Nanobody design against the bacterial esterase YbfF

Target sequence: MHYVSTGQGPAVVLIHGLFGNLDNLKNLANALEPHYQVIRVDLPNHGQSQHWQQMDYPQLAQECVNLLSTLAIPEAHFVGHSMGGKVAMALALLHPEKVTSLVVADIAPVSYSPRHQKVFAGLTSLPLDSKTTRKTALEHLLAADIDVGTAQFLLKNLQRTDTGFEWKMNLAGLIENYPQIIGWDMPNNSFNKPCFFIRGGESEYVTAEHTDAIMQQFPKVSAKTINGTGHWLHAQKPEIFNRLVVEFIDKHSV

Starting nanobody, numbered sequentially rather than by an antibody scheme: QVQLVQSGGGLVQAGGSLRLSCAASVRISSLAFMGWYRQAPGKQRELVADITGGGSKIYADSGKGRFTISRDNAKNTVYLQMNRLKPEDTAVYYCHAIRVGPNSGLAWGQGTQVTVSS

Predicted starting complex, target first:
């Protein structure tokens, strides 16, 4: 896995969501690095990390274990957004000795119904030749009925080449593994260390119906809602989000 | 351009079964997705099921456990087997495909009415 490490102190690993990369959590990393060694990762099939044909949460969790081993870090705090939150939860359930505490941003340990089909349609149909510009790419995604915030986020994966553009992420691999990405087929066990769930107040990803699933697998959970935010809560209200995360990690760091 | 020709559908009693078919004008293994959406009166078109070029299957919650998507690469055809049908499954079912590349993302079939009587 490609990673960036900044700061010194107890380790905190930050994991981005679907179609993201390690830069998505740079603002949080900046808030943590005065007192922590902050490790931001590109998940497999994302950013500059290796491409996989098959991908599931146990395999992603093992890749996090391999990263800690490479860095000689016996355990760390983990902060994951969306898909990255599922990776962090899978790690906590399968390798609890590697996780000091857990922060999960706007995702629940459940299977979700498909919700990215418009995104996949827009991404796969985008022209990548030399006639494409960042403005025409944005217009293309908006025409695919993708909201402007999501479209701008997705276009961070678009990089210029000598002949036009290419996607940084492994789009084909993400399409093939989408059932695993939205699924949750984990052992029926629990993680018995501190964990913190943060949701966007206007987000539909974590609702009251998810409470039992969260409590069953993460009985030491605390939770907060950030009012006036959706799924992109860490970008929409970064000061509030960063404060909540820093306070939680400070409380559980020795 | 990807052309999609649908067959199947019709009227069935609750608890019954129907099979929808969709034939593509190109090799279906070369498409990013091929599958079905449905649109009930007064509602938005919603995903029912998809299959990827690599054969991975995706199901919406409404038909999960009751509907099965499959493909026959030799016939360039994708099938939706719908079992234990409910009145709530009444809709126009549209085959769709997503082609990789710049020349068109999304193709639709003509639509097939499925009506489930109580």
């Amino acid at each position: 896995m490609h990673y960036v490490s900044t700061g010194q102190g107890p380790a905190v690993v930050l994991i981005h969501g679907l179609f993201g990369n390690l830069d998505n959590l740079k603002n949080l990393a900046n808030a943590l690095e005065p007192h922590y060694q902050v490790i931001r990762v590109d998940l497999p099939n994302h950013g500059q990390s290796q491409h996989w044909q098959q991908m599931d949460y146990p395999q992603l969790a093992q890749e996090c274990v391999n990263l800690l081993s490479t860095l000689a870090i016996p355990e760390a705090h983990f902060v994951g957004h969306s898909m990255g939150g599922k990776v962090a939860m899978a790690l906590a359930l399968l390798h609890p000795e590697k996780v000091t505490s857990l922060v999960v941003a706007d995702i629940a340990p459940v299977s979700y119904s498909p919700r990215h089909q418009k995104v996949f349609a827009g991404l796969t149909s985008l022209p990548l030749d030399s006639k494409t510009t960042r403005k025409t790419a944005l217009e293309h995604l908006l025409a695919a009925d993708i909201d402007v915030g999501t479209a701008q986020f997705l276009l961070k994966n678009l990089q210029r080449t000598d002949t036009g553009f290419e996607w940084k992420m492994n789009l084909a691999g993400l399409i093939e593994n989408y059932p695993q990405i939205i699924g949750w087929d984990m052992p029926n066990n629990s993680f018995n260390k501190p964990c913190f769930f943060i949701r966007g107040g206007e987000s539909e990803y974590v609702t009251a119906e998810h409470t039992d699933a969260i409590m069953q697998q993460f009985p030491k959970v605390s939770a907060k809602t950030i009012n006036g935010t959706g799924h992109w809560l860490h970008a929409q209200k970064p000061e509030i989000f960063n404060r909540l995360v820093v306070e939680f990690i400070d409380k559980h760091s020795v | 351009q990807v052309q999609l020709v649908q067959s199947g559908g019709g009227l069935v009693q609750a608890g019954g079964s129907l099979r929808l078919s969709c034939a593509a004008s190109v090799r279906i293994s070369s498409l990013a997705f091929m599958g079905w959406y449905r649109q009930a009166p007064g509602k938005q078109r919603e995903l029912v099921a998809d299959i990827t070029g690599g054969g991975s299957k995706i199901y919406a919650d409404s038909g999960k456990g009751r509907f099965t998507i499959s493909r026959d690469n030799a016939k360039n055809t994708v099938y939706l087997q719908m079992n234990r049908l409910k009145p709530e499954d009444t809709a126009v079912y549209y085959c769709h495909a997503i082609r990789v590349g710049p020349n068109s993302g999304l193709a639709w079939g003509q639509g097939t009415q499925v009506t489930v009587s109580s």

All structures here are computed rather than measured, and every verdict on binding is a prediction drawn from scoring a modelled interface.

The first variant, F33→H/T52→Q, ranks far lower than the starting design. Originally, the binder's F33 in CDR1 rests against target F120 and I175, while T52 in CDR2 touches target I175 and hydrogen-bonds to E176. The variant cannot be placed reliably. A polar histidine may suit that hydrophobic patch poorly, and glutamine may be too long, but the effects cannot be separated.

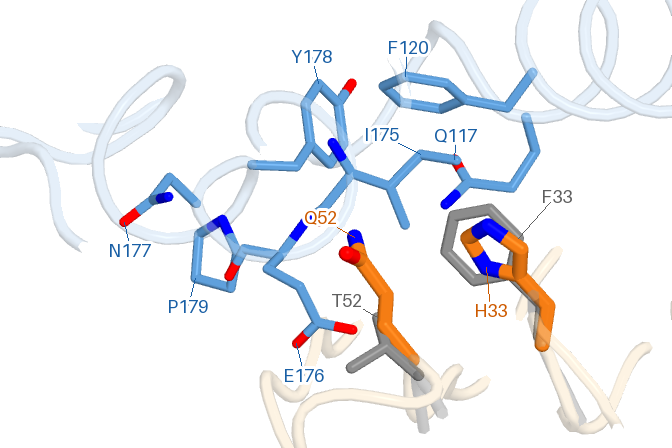
F33→H/T52→Q is overlaid on the earlier pose near target F120, I175 and E176, with old side chains gray, new ones orange and target residues blue. The close-ups each come from a single predicted structure, whose polar contacts are dashed; the text follows the consensus of the predictions, so the two can differ.

F33→Y alone also underperforms badly in silico. Tyrosine keeps the ring that meets target F120 and I175 and adds only a hydroxyl, yet no dependable pose emerges. The site probably has little tolerance for extra length or polarity.

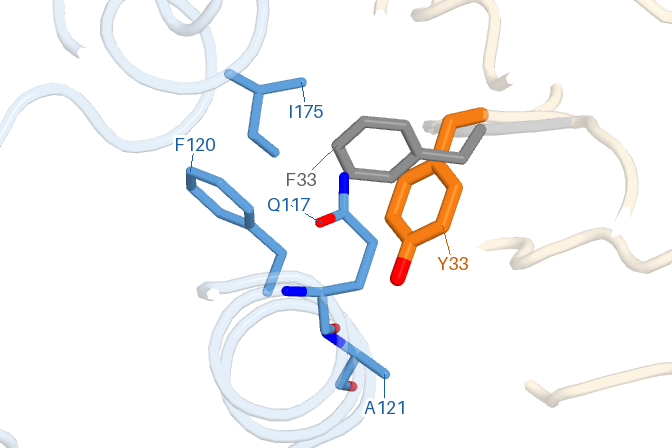
F33→Y is overlaid on the earlier pose beside target F120, A121 and I175.

G54→D/S56→D is far inferior by the score. Both original CDR2 residues hydrogen-bond to target E176: G54 through its own backbone, and S56 to the glutamate's side chain and backbone. The modelled placement becomes uncertain, plausibly because the new carboxylates repel that glutamate.

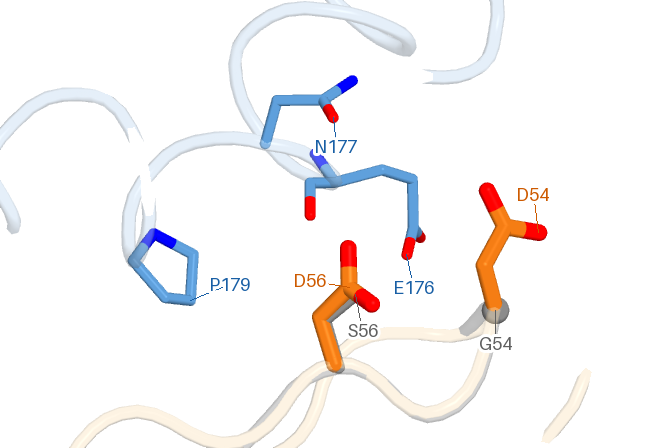
G54→D/S56→D is shown on the earlier pose with target E176, N177 and P179.

A32→P/P102→R is predicted to boost binding and becomes the running best. In CDR1, A32 only grazes target T124 and I175, whereas proline sits against T124. In CDR3, arginine gives up the old proline's contact with target P127 and merely brushes S125. Closer packing or a stiffer CDR1 could explain the gain, though neither change is tested alone.

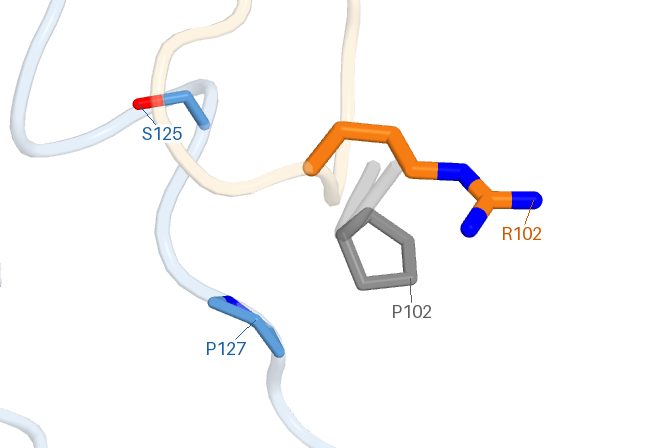
P102→R is shown beside target S125 and P127.

G53→N ranks lower than the running best. Glycine and asparagine both make only marginal contact with target E176, so the contacts do not explain the loss. This part of CDR2 may need glycine's backbone freedom.

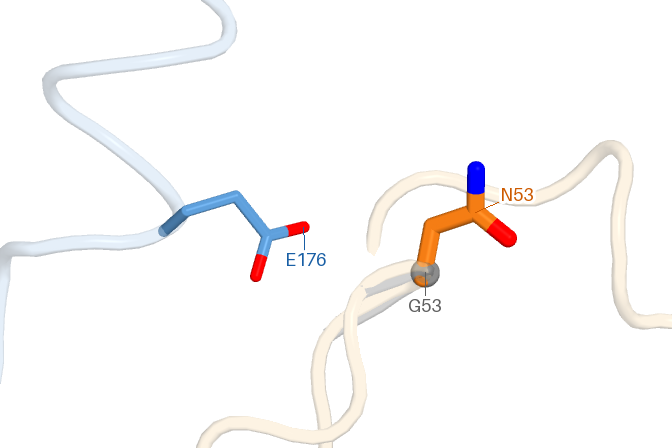
G53→N is shown next to target E176.

With D50→L/T52→H/V100→Y, predicted binding is greatly diminished. In the running best, the binder's T52 lies against target I175 and hydrogen-bonds to E176, while its D50 and V100 skim target Q117 and T124, respectively. The variant has no trustworthy pose. A bulky ring replacing the compact threonine is one possible cause among the three changes.

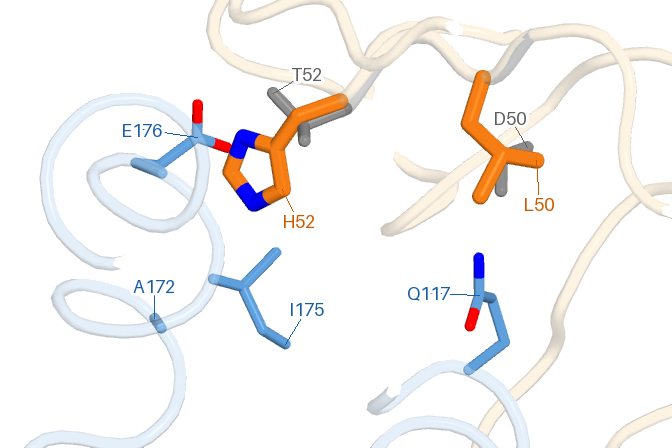
D50→L and T52→H are overlaid on the earlier pose near target Q117, I175 and E176.

G54→N/G101→S/S104→R underperforms the running best in silico. The binder's N54 keeps the backbone hydrogen bond to target E176 and adds packing there, and its D50 gains a hydrogen bond to target Q117. In CDR3, however, S101 loses glycine's backbone-to-backbone bond with target T124, while binder position 104 stays peripheral. That lost bond may outweigh the additions.

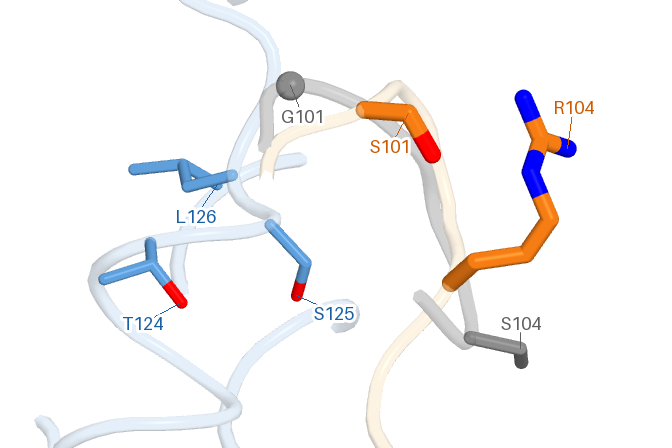
G101→S and S104→R are shown with target T124, S125 and L126.

V100→W is far superior by the score and is carried forward. Valine at this CDR3 position scarcely reaches target T124, but tryptophan spreads across T124, L171, A172 and I175. As the only change, it earns the credit. Its broad indole ring probably covers a largely hydrophobic helical surface that valine leaves exposed.

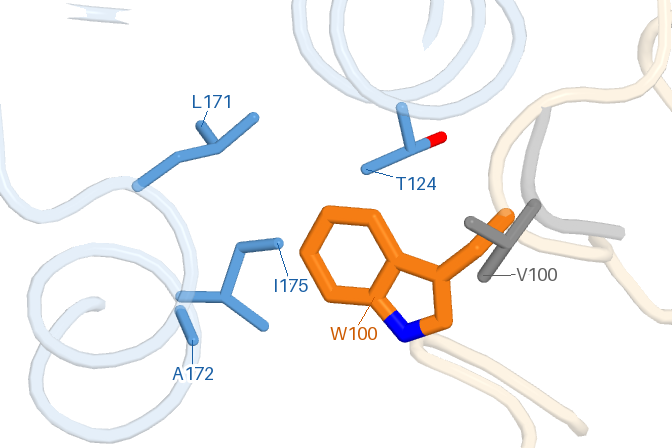
V100→W is shown among target T124, L171, A172 and I175.

S56→N/I58→V/N103→G ranks higher again, and all three changes join the running best. In CDR2, N56 preserves serine's hydrogen bonds to target E176 and moves its packing to P179, while V58 meets target P114, Y178 and P179 just as isoleucine does. In CDR3, G103 gives up asparagine's contact with target P127, and the binder's R102 loses a backbone bond to target S125. Elsewhere, the binder's P32 and F33 gain packing against target I175 and Y178, respectively, and its D50 hydrogen-bonds to target Q117. These scattered gains suggest a snugger overall fit that cannot be assigned to one change.

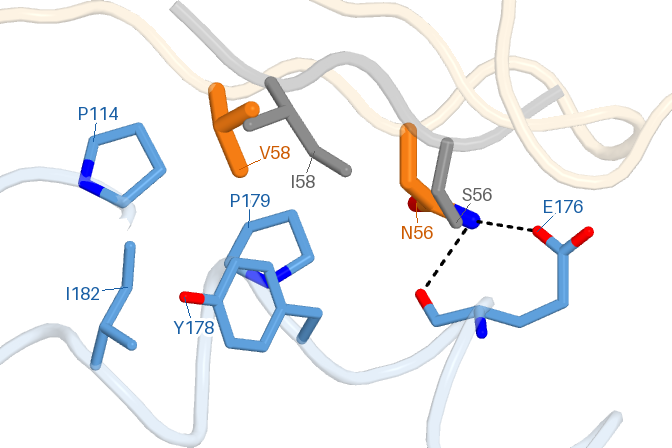
S56→N and I58→V are shown with target P114, E176, Y178 and P179.

T52→L/R99→L/G103→R is inferior by the score. The nanobody adopts a different pose, in which L52 meets target K118 instead of threonine's partners, I175 and E176. In CDR3, L99 lacks arginine's backbone hydrogen bond to target T124, and the binder's R103 lies against target E176, whereas glycine hovers near S125 and H140. Losing the threonine hydroxyl may help release CDR2 from its site.

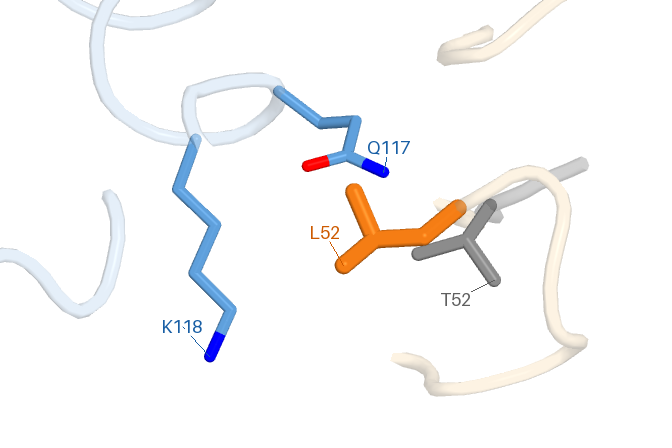
T52→L is shown near target Q117 and K118, with the earlier binder overlaid on the variant's pose.

F33→K is predicted to diminish binding sharply. The binder's phenylalanine now nestles among target F120, I175 and Y178, and with lysine no convincing pose is found. Burying a charge there is probably costly, consistent with the poor showing of the other, more polar replacements for phenylalanine.

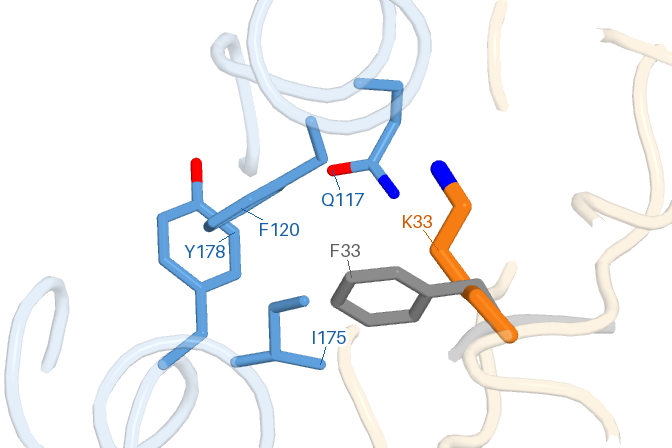
F33→K is overlaid on the earlier pose among target F120, I175 and Y178.

G54→E/V58→L ranks far lower than the running best. It alters the binder glycine that bonds to target E176 and the valine seated against target P114, Y178 and P179, leaving the placement unresolved. Repulsion from E176 is again plausible, though leucine's different branching may also fit poorly.

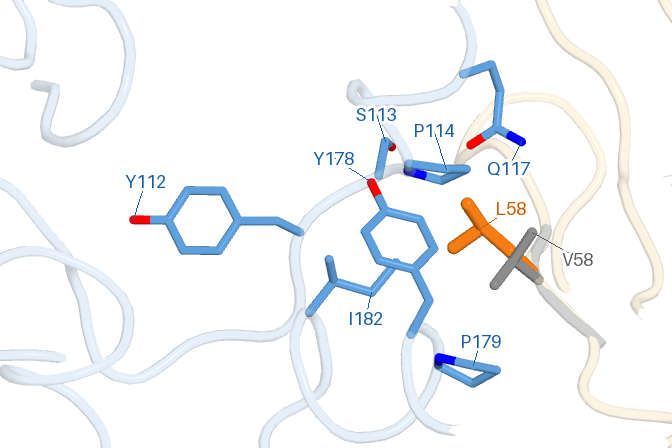
V58→L is shown on the earlier pose near target P114, Y178 and P179.

I98→V underperforms by a wide margin in silico. Isoleucine in CDR3 presses against target Q117, F120 and A121, whereas valine holds no consistent contact. The pose shifts, and a salt bridge that the running best makes between binder R102 and target D129 disappears. Valine is just one carbon smaller, which suggests that this site needs precise filling.

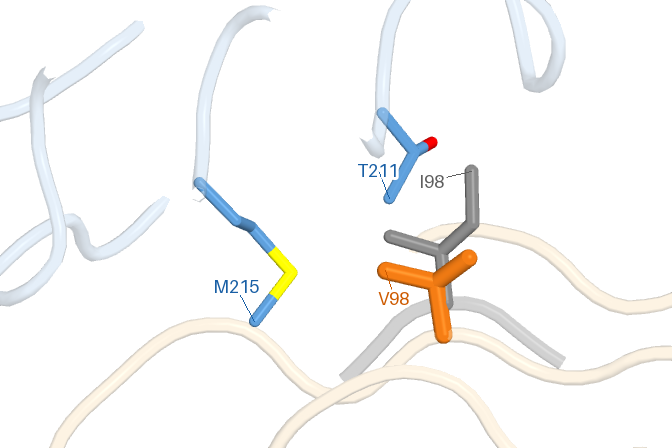
I98→V is shown with target T211 and M215, with the earlier binder overlaid on the variant's pose.

For G54→N/G101→R/S104→Q, the score is far inferior. The binder's N54 again keeps its backbone bond to target E176 and adds packing, and its Q104 remains marginal. In CDR3, R101 loses the backbone bond to target T124, while in CDR2, N56 comes away from target P179. Replacing G101 is a likely cause, although both variants that do so up to here also alter binder positions 54 and 104.

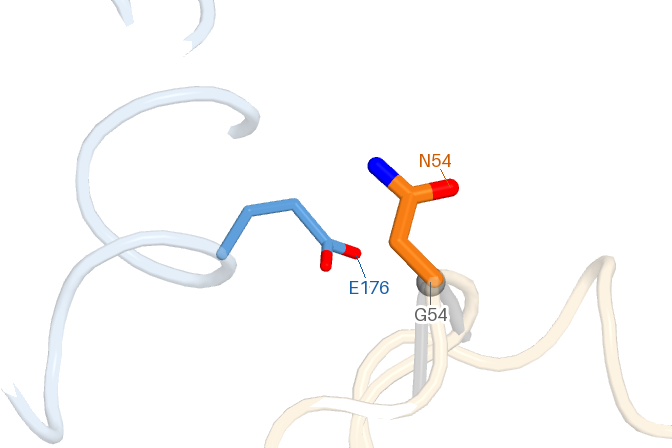
G54→N is shown beside target E176.

V58→I/W100→Y/R102→G scores about level with the running best, which is retained. The binder's I58 keeps valine's partners. Its Y100 holds target T124 but not L171, A172 or I175, and its G102 loses arginine's packing against target P127 and salt bridge to D129. Binder F33 and I98 also lose their respective contacts with target Y178 and Q117. The contacts do not explain why these losses cost so little.

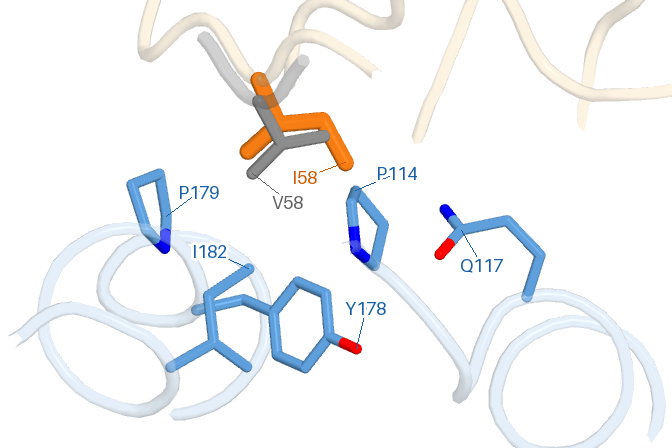
V58→I is shown with target P114, Y178 and P179.

G101→P greatly diminishes predicted binding. Glycine's backbone bond to target T124 vanishes, and proline finds no lasting contact. The binder's I98 also loses target Q117, and its R102 loses the salt bridge to target D129. Proline lacks an amide hydrogen, but serine and arginine lose the same bond, so the common requirement is probably glycine's small size or backbone geometry.

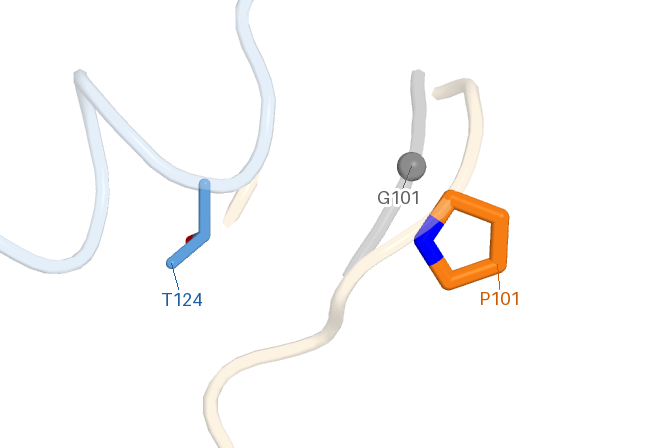
G101→P is shown next to target T124.

F33→Y/I98→V/G105→L ranks far below the running best. The binder's Y33 keeps target F120 and hydrogen-bonds to the backbone of A121, but leaves I175 and Y178. In CDR3, V98 retains only target A121, and L105 loses even glycine's faint contacts. Binder P32, D50 and N56 part from target I175, Q117 and P179, respectively. New backbone bonds from binder R102 and G103 to target S125, and packing of binder N56 against target E176, apparently cannot compensate. The result agrees with the separate trials of F33→Y and I98→V.

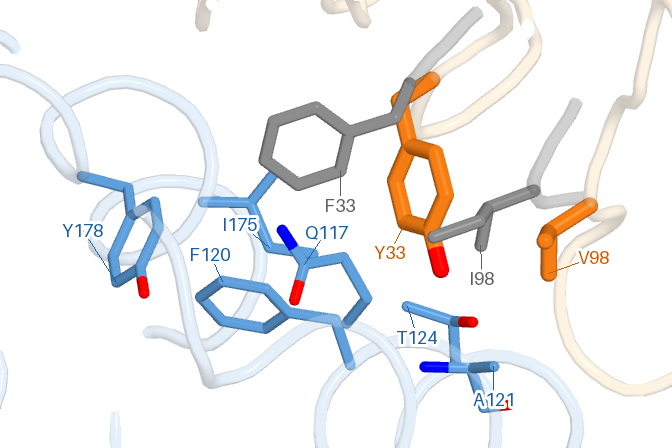
F33→Y and I98→V are shown among target Q117, F120, A121, I175 and Y178.

The best design overall carries A32→P/S56→N/I58→V/V100→W/P102→R/N103→G. It ranks far higher than the start, and its interface is modelled with confidence.

Final sequence: QVQLVQSGGGLVQAGGSLRLSCAASVRISSLPFMGWYRQAPGKQRELVADITGGGNKVYADSGKGRFTISRDNAKNTVYLQMNRLKPEDTAVYYCHAIRWGRGSGLAWGQGTQVTVSS

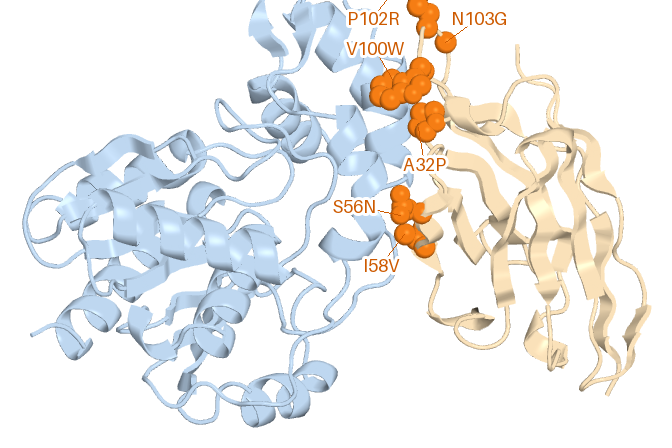
The whole final complex is shown with the target pale blue, the binder pale orange and the side chains that differ from the start as orange spheres.

The predictions favor a binder with a closely fitted hydrophobic center: phenylalanine at 33 against target F120, I175 and Y178, and isoleucine at 98 against target Q117, F120 and A121. Beside it, they favor a large aromatic at binder position 100. Tryptophan, reaching target L171, A172 and I175, gives the only gain traced to a single change, though tyrosine holds level in one combination. Valine or isoleucine at 58 suits target P114, Y178 and P179. Binder P32 and R102 arrive together in an improved variant, but the arginine's salt bridge appears dispensable.

Around that center, the predictions favor small, neutral CDR2 residues that hydrogen-bond to target E176, namely T52, G53, G54 and asparagine or serine at 56, along with glycine at binder position 101 for backbone pairing with target T124. They argue against a polar replacement at 33, a shorter side chain at 98 and the loss of glycine at 53 or 101. On the weaker evidence of combined changes, they also disfavor larger residues at 52 and acidic ones at 54 or 56.